Designing a minibinder against a Serratia bacteriophage protein

This site on a bacteriophage protein from Serratia posed a mixed chemical problem. Its strands and loops set small nonpolar side chains and aromatic rings beside charged groups and exposed backbone, so a binder had to cover greasy surface without leaving polar atoms unpartnered.

Target sequence: MIISEIPLTPNNQRFRISLGGKVVNMCIQWRGVAGWTLDLTDEAGGAMAYGLPLVPGRDLLGQFRHLGINGMLVVASDVTAEEYPTKDNLGIGSHLYFVEV

Starting minibinder, 93 residues: MTEKELLEKALEDMADLAEEYGYDADELIEKLKNYENDFTIYDTPGGLFANLQYKDDDGFISFSIFIDKDDPSVVYKYLVIKDKDGELEVEIN

The binder lay with its sheet against the site. Each candidate was made from the best design so far, called the template, and compared with it. All structures and effects on binding were computed from predicted complexes, not measured.

Per the model, D38E with F49N probably impaired recognition of the target. The binder's Phe49 had covered target Ala34, Thr37 and Pro53, whereas asparagine reached only Pro53. Glu38 merely grazed target Phe64, where aspartate had rested, and hydrogen bonds to target Arg31 and Asp39 disappeared. Neither substitution could be blamed individually.

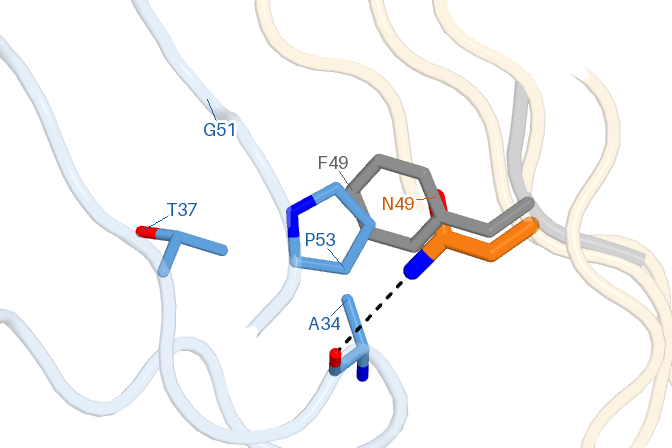
F49N near target Ala34, Thr37 and Pro53, with the old side chain gray, the new one orange and target residues blue. Each close-up shows one of several predicted models, with close polar atoms joined by dashes; some don't hold up in repeat predictions, and the text doesn't count them.

Judged against the template, F49L conferred no predicted change in binding, and the starting design stayed. Leucine also retained only target Pro53, and binder Thr40 left target Gln63. The ring's contacts with Ala34 and Thr37 therefore seemed dispensable, at least with a nonpolar replacement.

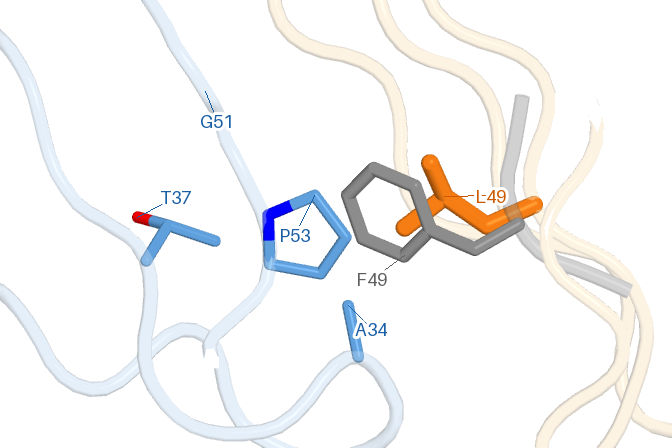
F49L beside target Ala34, Thr37 and Pro53.

The predicted affinity of the N93R variant came out far behind the template's. The binder's terminal asparagine had only brushed target Arg31, and arginine put a second positive charge close to it. Repulsion with no compensating partner was the likely cause.

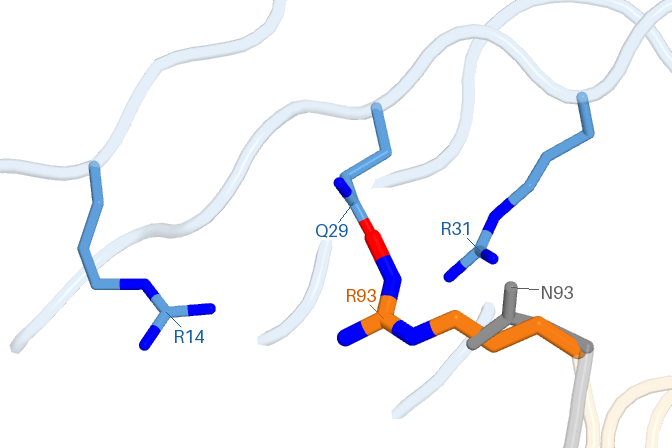
N93R with target Arg14, Gln29 and Arg31.

There was reason to expect that Y42F, Q53E, Y78K and N93Q together made binding much weaker. In the template, binder Tyr42 lay against target Pro53, Val55 and Arg58, Gln53 against target Ala49 and Phe64, and Tyr78 hydrogen-bonded to target Asp39. The candidate could not be placed reliably on the target, so its contacts offered no explanation.

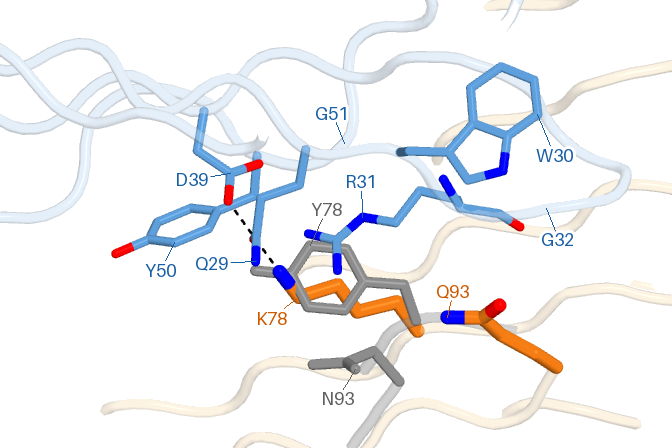
Y78K and N93Q near target Arg31, Asp39 and Tyr50.

Y78R gave a better predicted binder and became the template. Tyrosine had lain against target Arg31, Tyr50 and Gly51 while hydrogen-bonding to Asp39. Arginine kept the Arg31 contact and formed a salt bridge with Asp39. That pairing apparently outweighed both the like charge of Arg31 and the loss of hydrogen bonds from binder Ser62 and Tyr76.

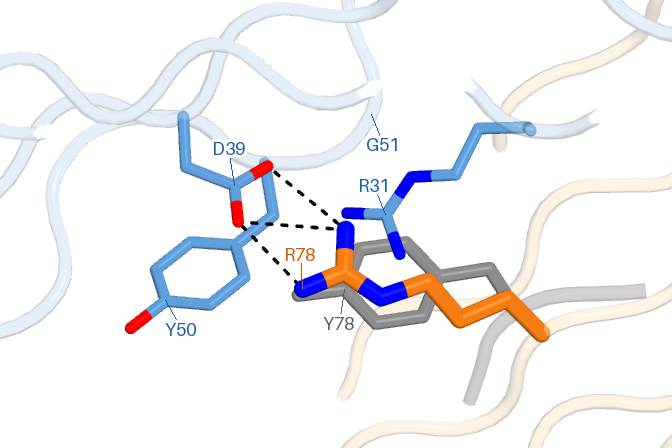
Y78R among target Arg31, Asp39, Tyr50 and Gly51.

According to the model, G46K probably left recognition intact, and it was not adopted. Neither glycine nor lysine in this binder loop made lasting contact with the target. A new hydrogen bond from the backbone of binder Ile41 to target Arg58 brought no evident benefit.

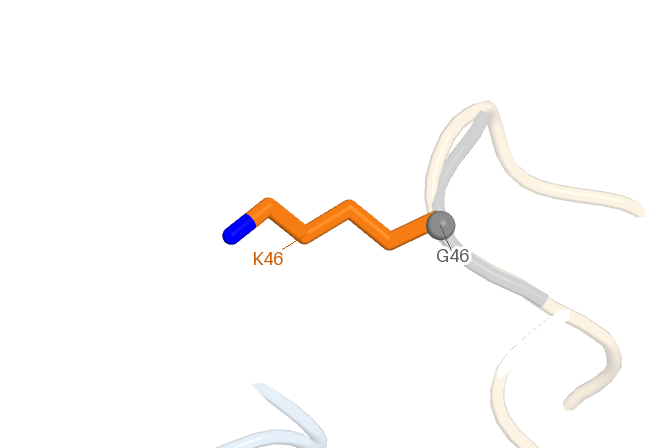
G46K, with no target residue near enough to draw.

Set against the template, L32M produced no change in modelled binding. The position lay in the binder's second helix, off the interface with either side chain, so exchanging one nonpolar residue for another presumably mattered little.

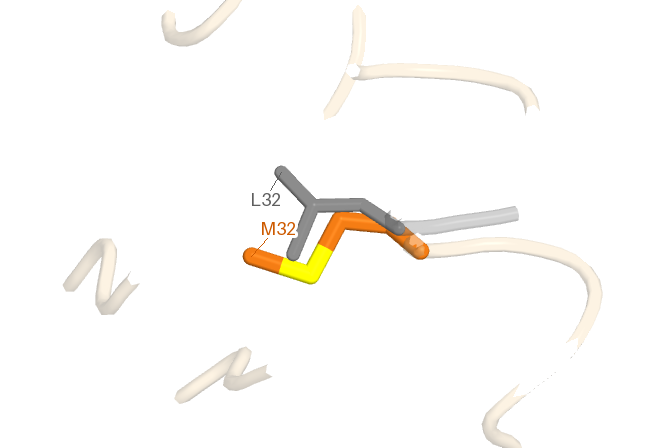
L32M, with no target residue within drawing range.

The computed affinity of the F66L and P72D variant came out ahead, and both substitutions were carried forward. Leucine covered target Val33 and Ala34 as phenylalanine had, while binder position 72 stayed clear of the target. Binder Val75 replaced Val74 against Val33, the backbone of binder Asp43 gained a hydrogen bond to target Tyr84, and binder Phe49 left target Thr37. The sheet may have settled more favorably, but neither substitution was tested alone.

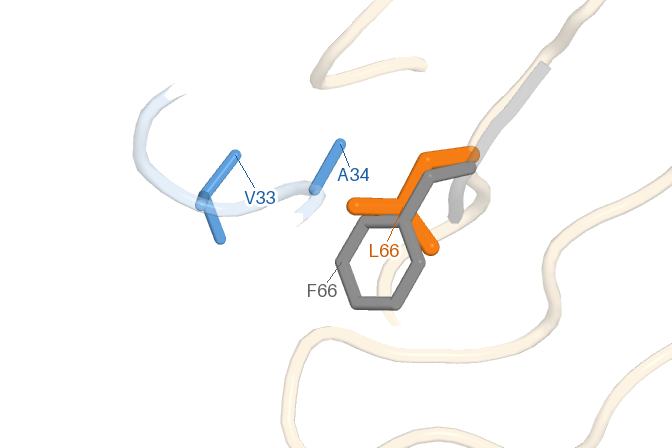
F66L beside target Val33 and Ala34.

A15G with Y35G was expected to make binding neither stronger nor weaker. These binder positions, in the first helix and a loop, had no stable target contact before or after. Glycine can destabilize a fold, but any such cost did not show in this comparison.

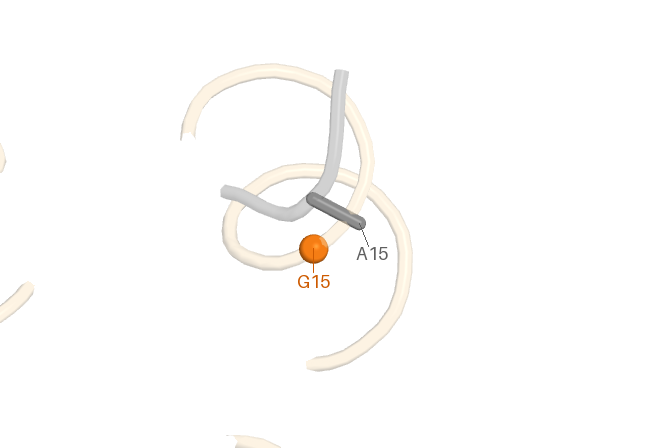
A15G, with no target residue close enough to show.

E89D brought no predicted change in binding. Glutamate on the binder's fifth strand had only skimmed target Arg31, and the shorter aspartate lost touch with it. So marginal a contact had apparently contributed little.

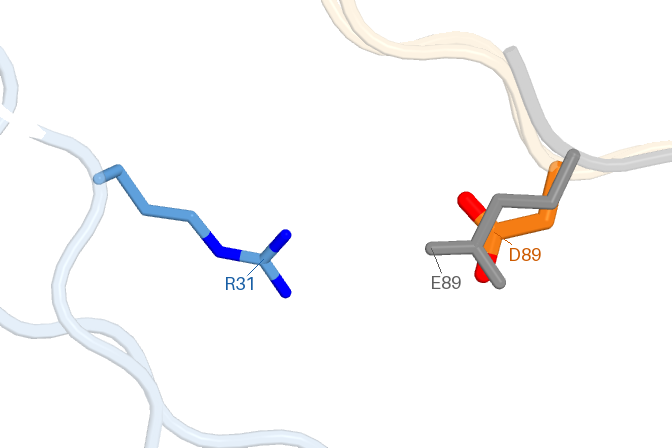
E89D and target Arg31.

Per the model, F39Y, Y42E, F49Y and F60Y together probably preserved recognition, so the template stood. Binder Glu42 gave up target Pro53 but formed a salt bridge with Arg58. Binder Tyr49 and Tyr60 added hydrogen bonds to the backbone of target Gly51 and Tyr50, respectively, although Tyr49 lost target Ala34. Binder Tyr39 scarcely reached target Gln63. The new polar bonds may simply have offset the lost nonpolar contact.

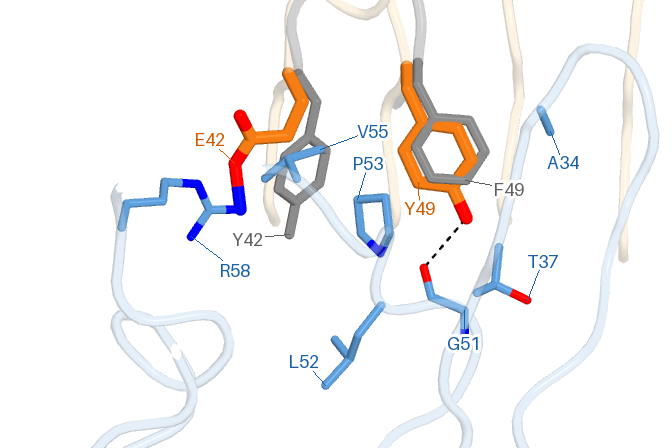
Y42E and F49Y near target Gly51, Pro53, Val55 and Arg58.

Compared with the template, K82S, E89W, E91S and N93P conferred diminished predicted binding. Binder Lys82 had hydrogen-bonded to target Tyr50, and binder Glu91 had formed a salt bridge with target Arg31. The short serines did neither, and Pro93 lost a faint contact with Arg31. Binder Trp89 settled against Tyr50, but seemingly could not make up for the missing polar partners.

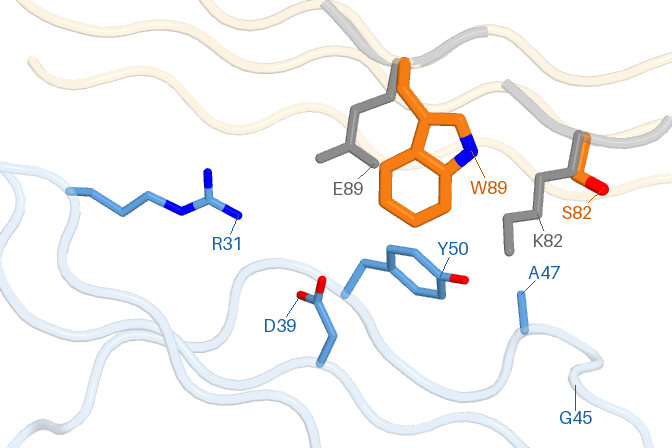
K82S and E89W near target Arg31, Asp39 and Tyr50.

The predicted affinity of the T40N variant came out even with the template's. Threonine and asparagine on the binder's first strand both rested against target Gln63, suggesting that either small polar side chain suited this spot.

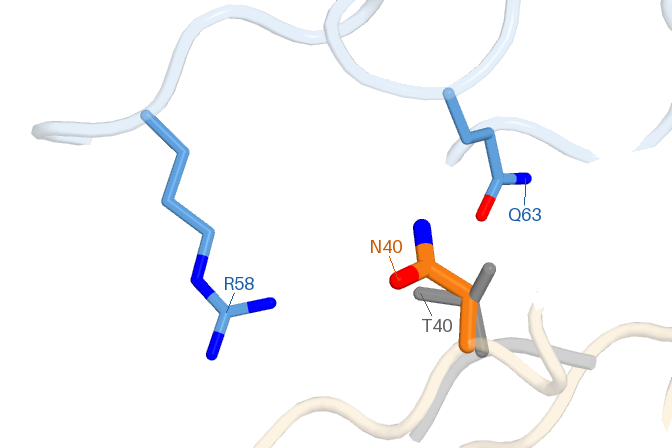
T40N with target Arg58 and Gln63.

There was reason to expect much weaker binding from P45M, K55R, V75Y and E89R. Binder Met45 and Tyr75 kept their predecessors' contacts with target Tyr84 and Val33. Binder Arg55, however, lost lysine's hydrogen bond to the backbone of target Ala47, and Arg89 found no partner. The salt bridge from binder Glu91 to target Arg31 also vanished. These losses plausibly outweighed new contacts elsewhere with target Tyr50 and Arg31, though no single cause was isolated.

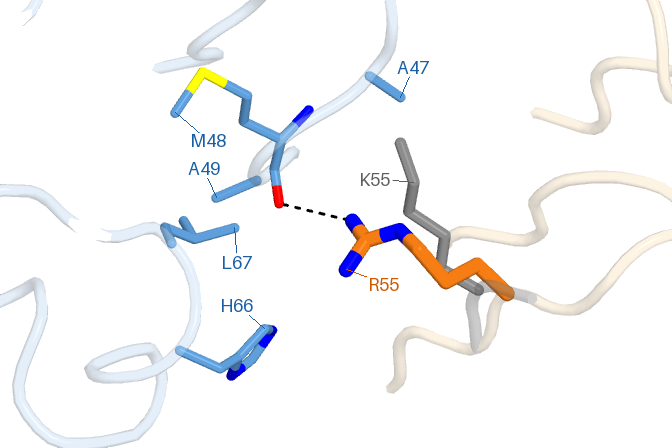
K55R near target Ala47, Met48 and Ala49.

N37R, D38N, T44L and F49Y gave a better predicted binder, and all were carried forward. Binder Thr44 had touched target Tyr84, whereas leucine lay against target Ala34 and Pro53, a good chemical match. Binder Tyr49 kept phenylalanine's contacts with that same patch and added a hydrogen bond to the backbone of target Gly51. Binder positions 37, 38 and 40 all left target Gln63. Fuller coverage of the patch was a plausible explanation, but credit belonged to the set, since F49Y had also appeared in a neutral candidate.

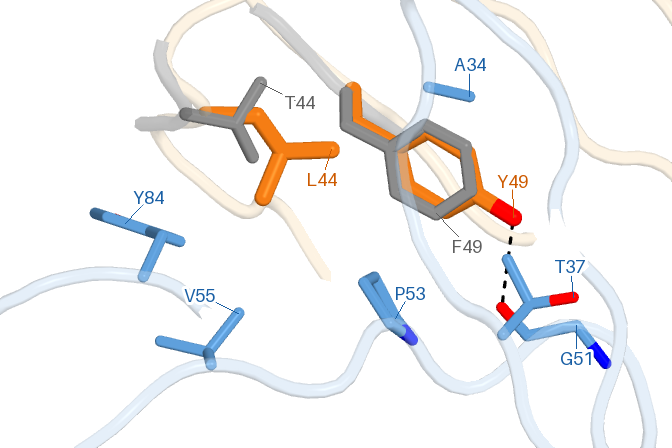
F49Y and T44L near target Ala34, Gly51, Pro53 and Tyr84.

In the model, P45Y, Q53V, K55V and R78Q probably impaired recognition severely. Binder Gln53 and Lys55 had hydrogen-bonded to the backbone of target Tyr50 and Ala47, which valine side chains cannot do. Neutral Gln78 gave up the salt bridge with target Asp39. Binder Tyr45 still touched target Tyr84, so the stripped polar contacts seemed the likelier cause.

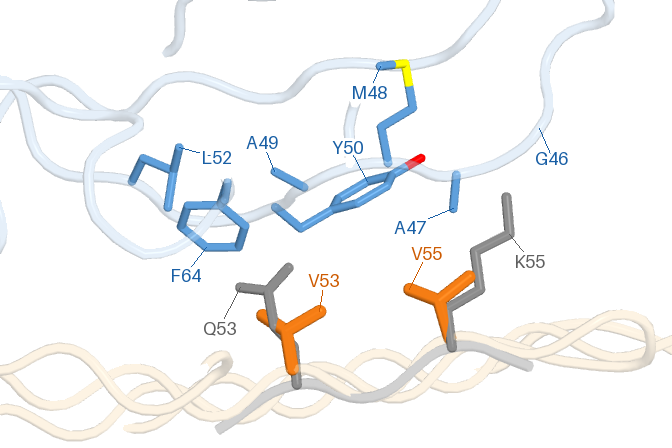
Q53V and K55V near target Ala47, Tyr50 and Phe64.

Judged against the template, D43S left computed binding unchanged and was not kept. This binder position hydrogen-bonded to target Tyr84 through its backbone, which serine supplied just as aspartate had.

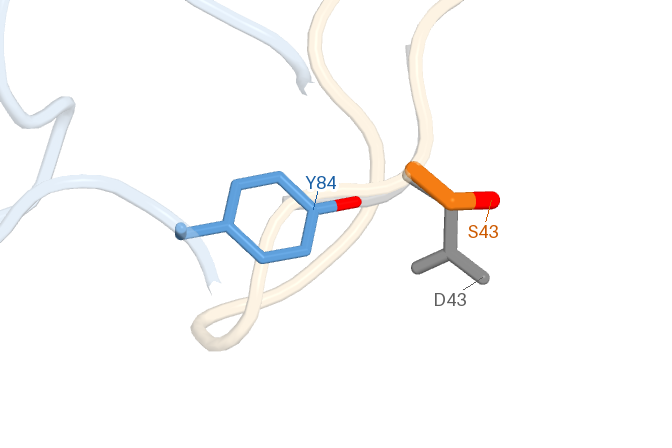
D43S beside target Tyr84.

The modelled affinity of the E36S and S64L variant came out far behind. Binder position 36 lost only a glancing contact with target Gln63. Binder Ser64 had lightly touched target Gly51, whereas leucine pressed against it, and binder Leu44 shifted from target Ala34 toward Tyr84. Extra bulk over the glycine may have displaced the sheet, although S64L was not tested alone.

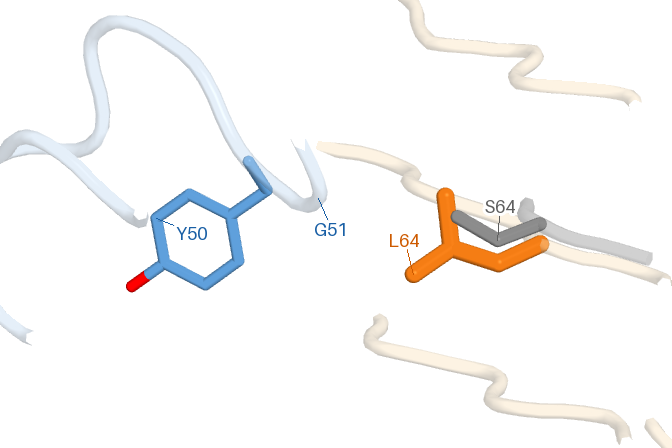
S64L opposite target Tyr50 and Gly51.

The best design overall carried N37R, D38N, T44L, F49Y, F66L, P72D and Y78R. It was predicted to bind far better than the starting design, and its interface was modelled with confidence.

Final sequence: MTEKELLEKALEDMADLAEEYGYDADELIEKLKNYERNFTIYDLPGGLYANLQYKDDDGFISFSILIDKDDDSVVYKRLVIKDKDGELEVEIN

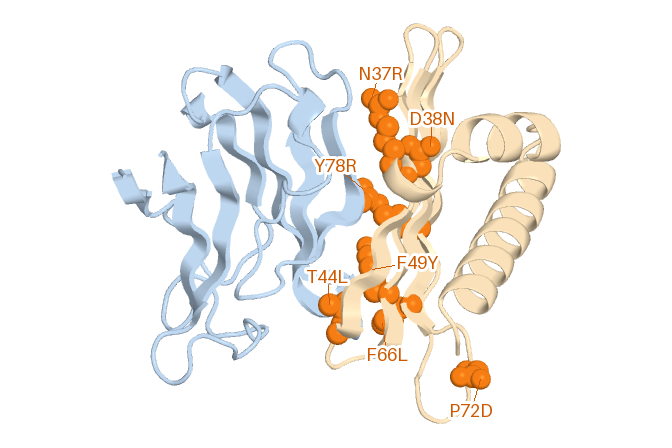
The final complex, with the target pale blue, the binder pale orange and side chains that differ from the start as orange spheres.

The predictions favored a binder sheet that combined nonpolar cover with well-placed polar groups. The clearest preference was for arginine at binder position 78, paired with target Asp39, while binder Glu91 met the neighboring target Arg31. Binder Leu44, Tyr49, Leu66, Val75 and Tyr76 covered the patch formed by target Val33, Ala34 and Pro53, with Tyr42 extending toward target Val55 and Arg58. Along target Ala47 to Gly51, the favored design offered hydrogen bonds to the backbone from binder Tyr49, Asn51, Gln53 and Lys55, while Phe60, Val80 and Lys82 engaged target Tyr50.

The predictions argued against positive charge near target Arg31 without an acidic partner, as at binder position 93. Less directly, because the substitutions came in groups, they disfavored bulk at binder position 64 and removal of the polar contacts at positions 53, 55, 78, 82 and 91. The tested changes at binder positions 15, 32, 35, 40, 43 and 46 offered little to gain.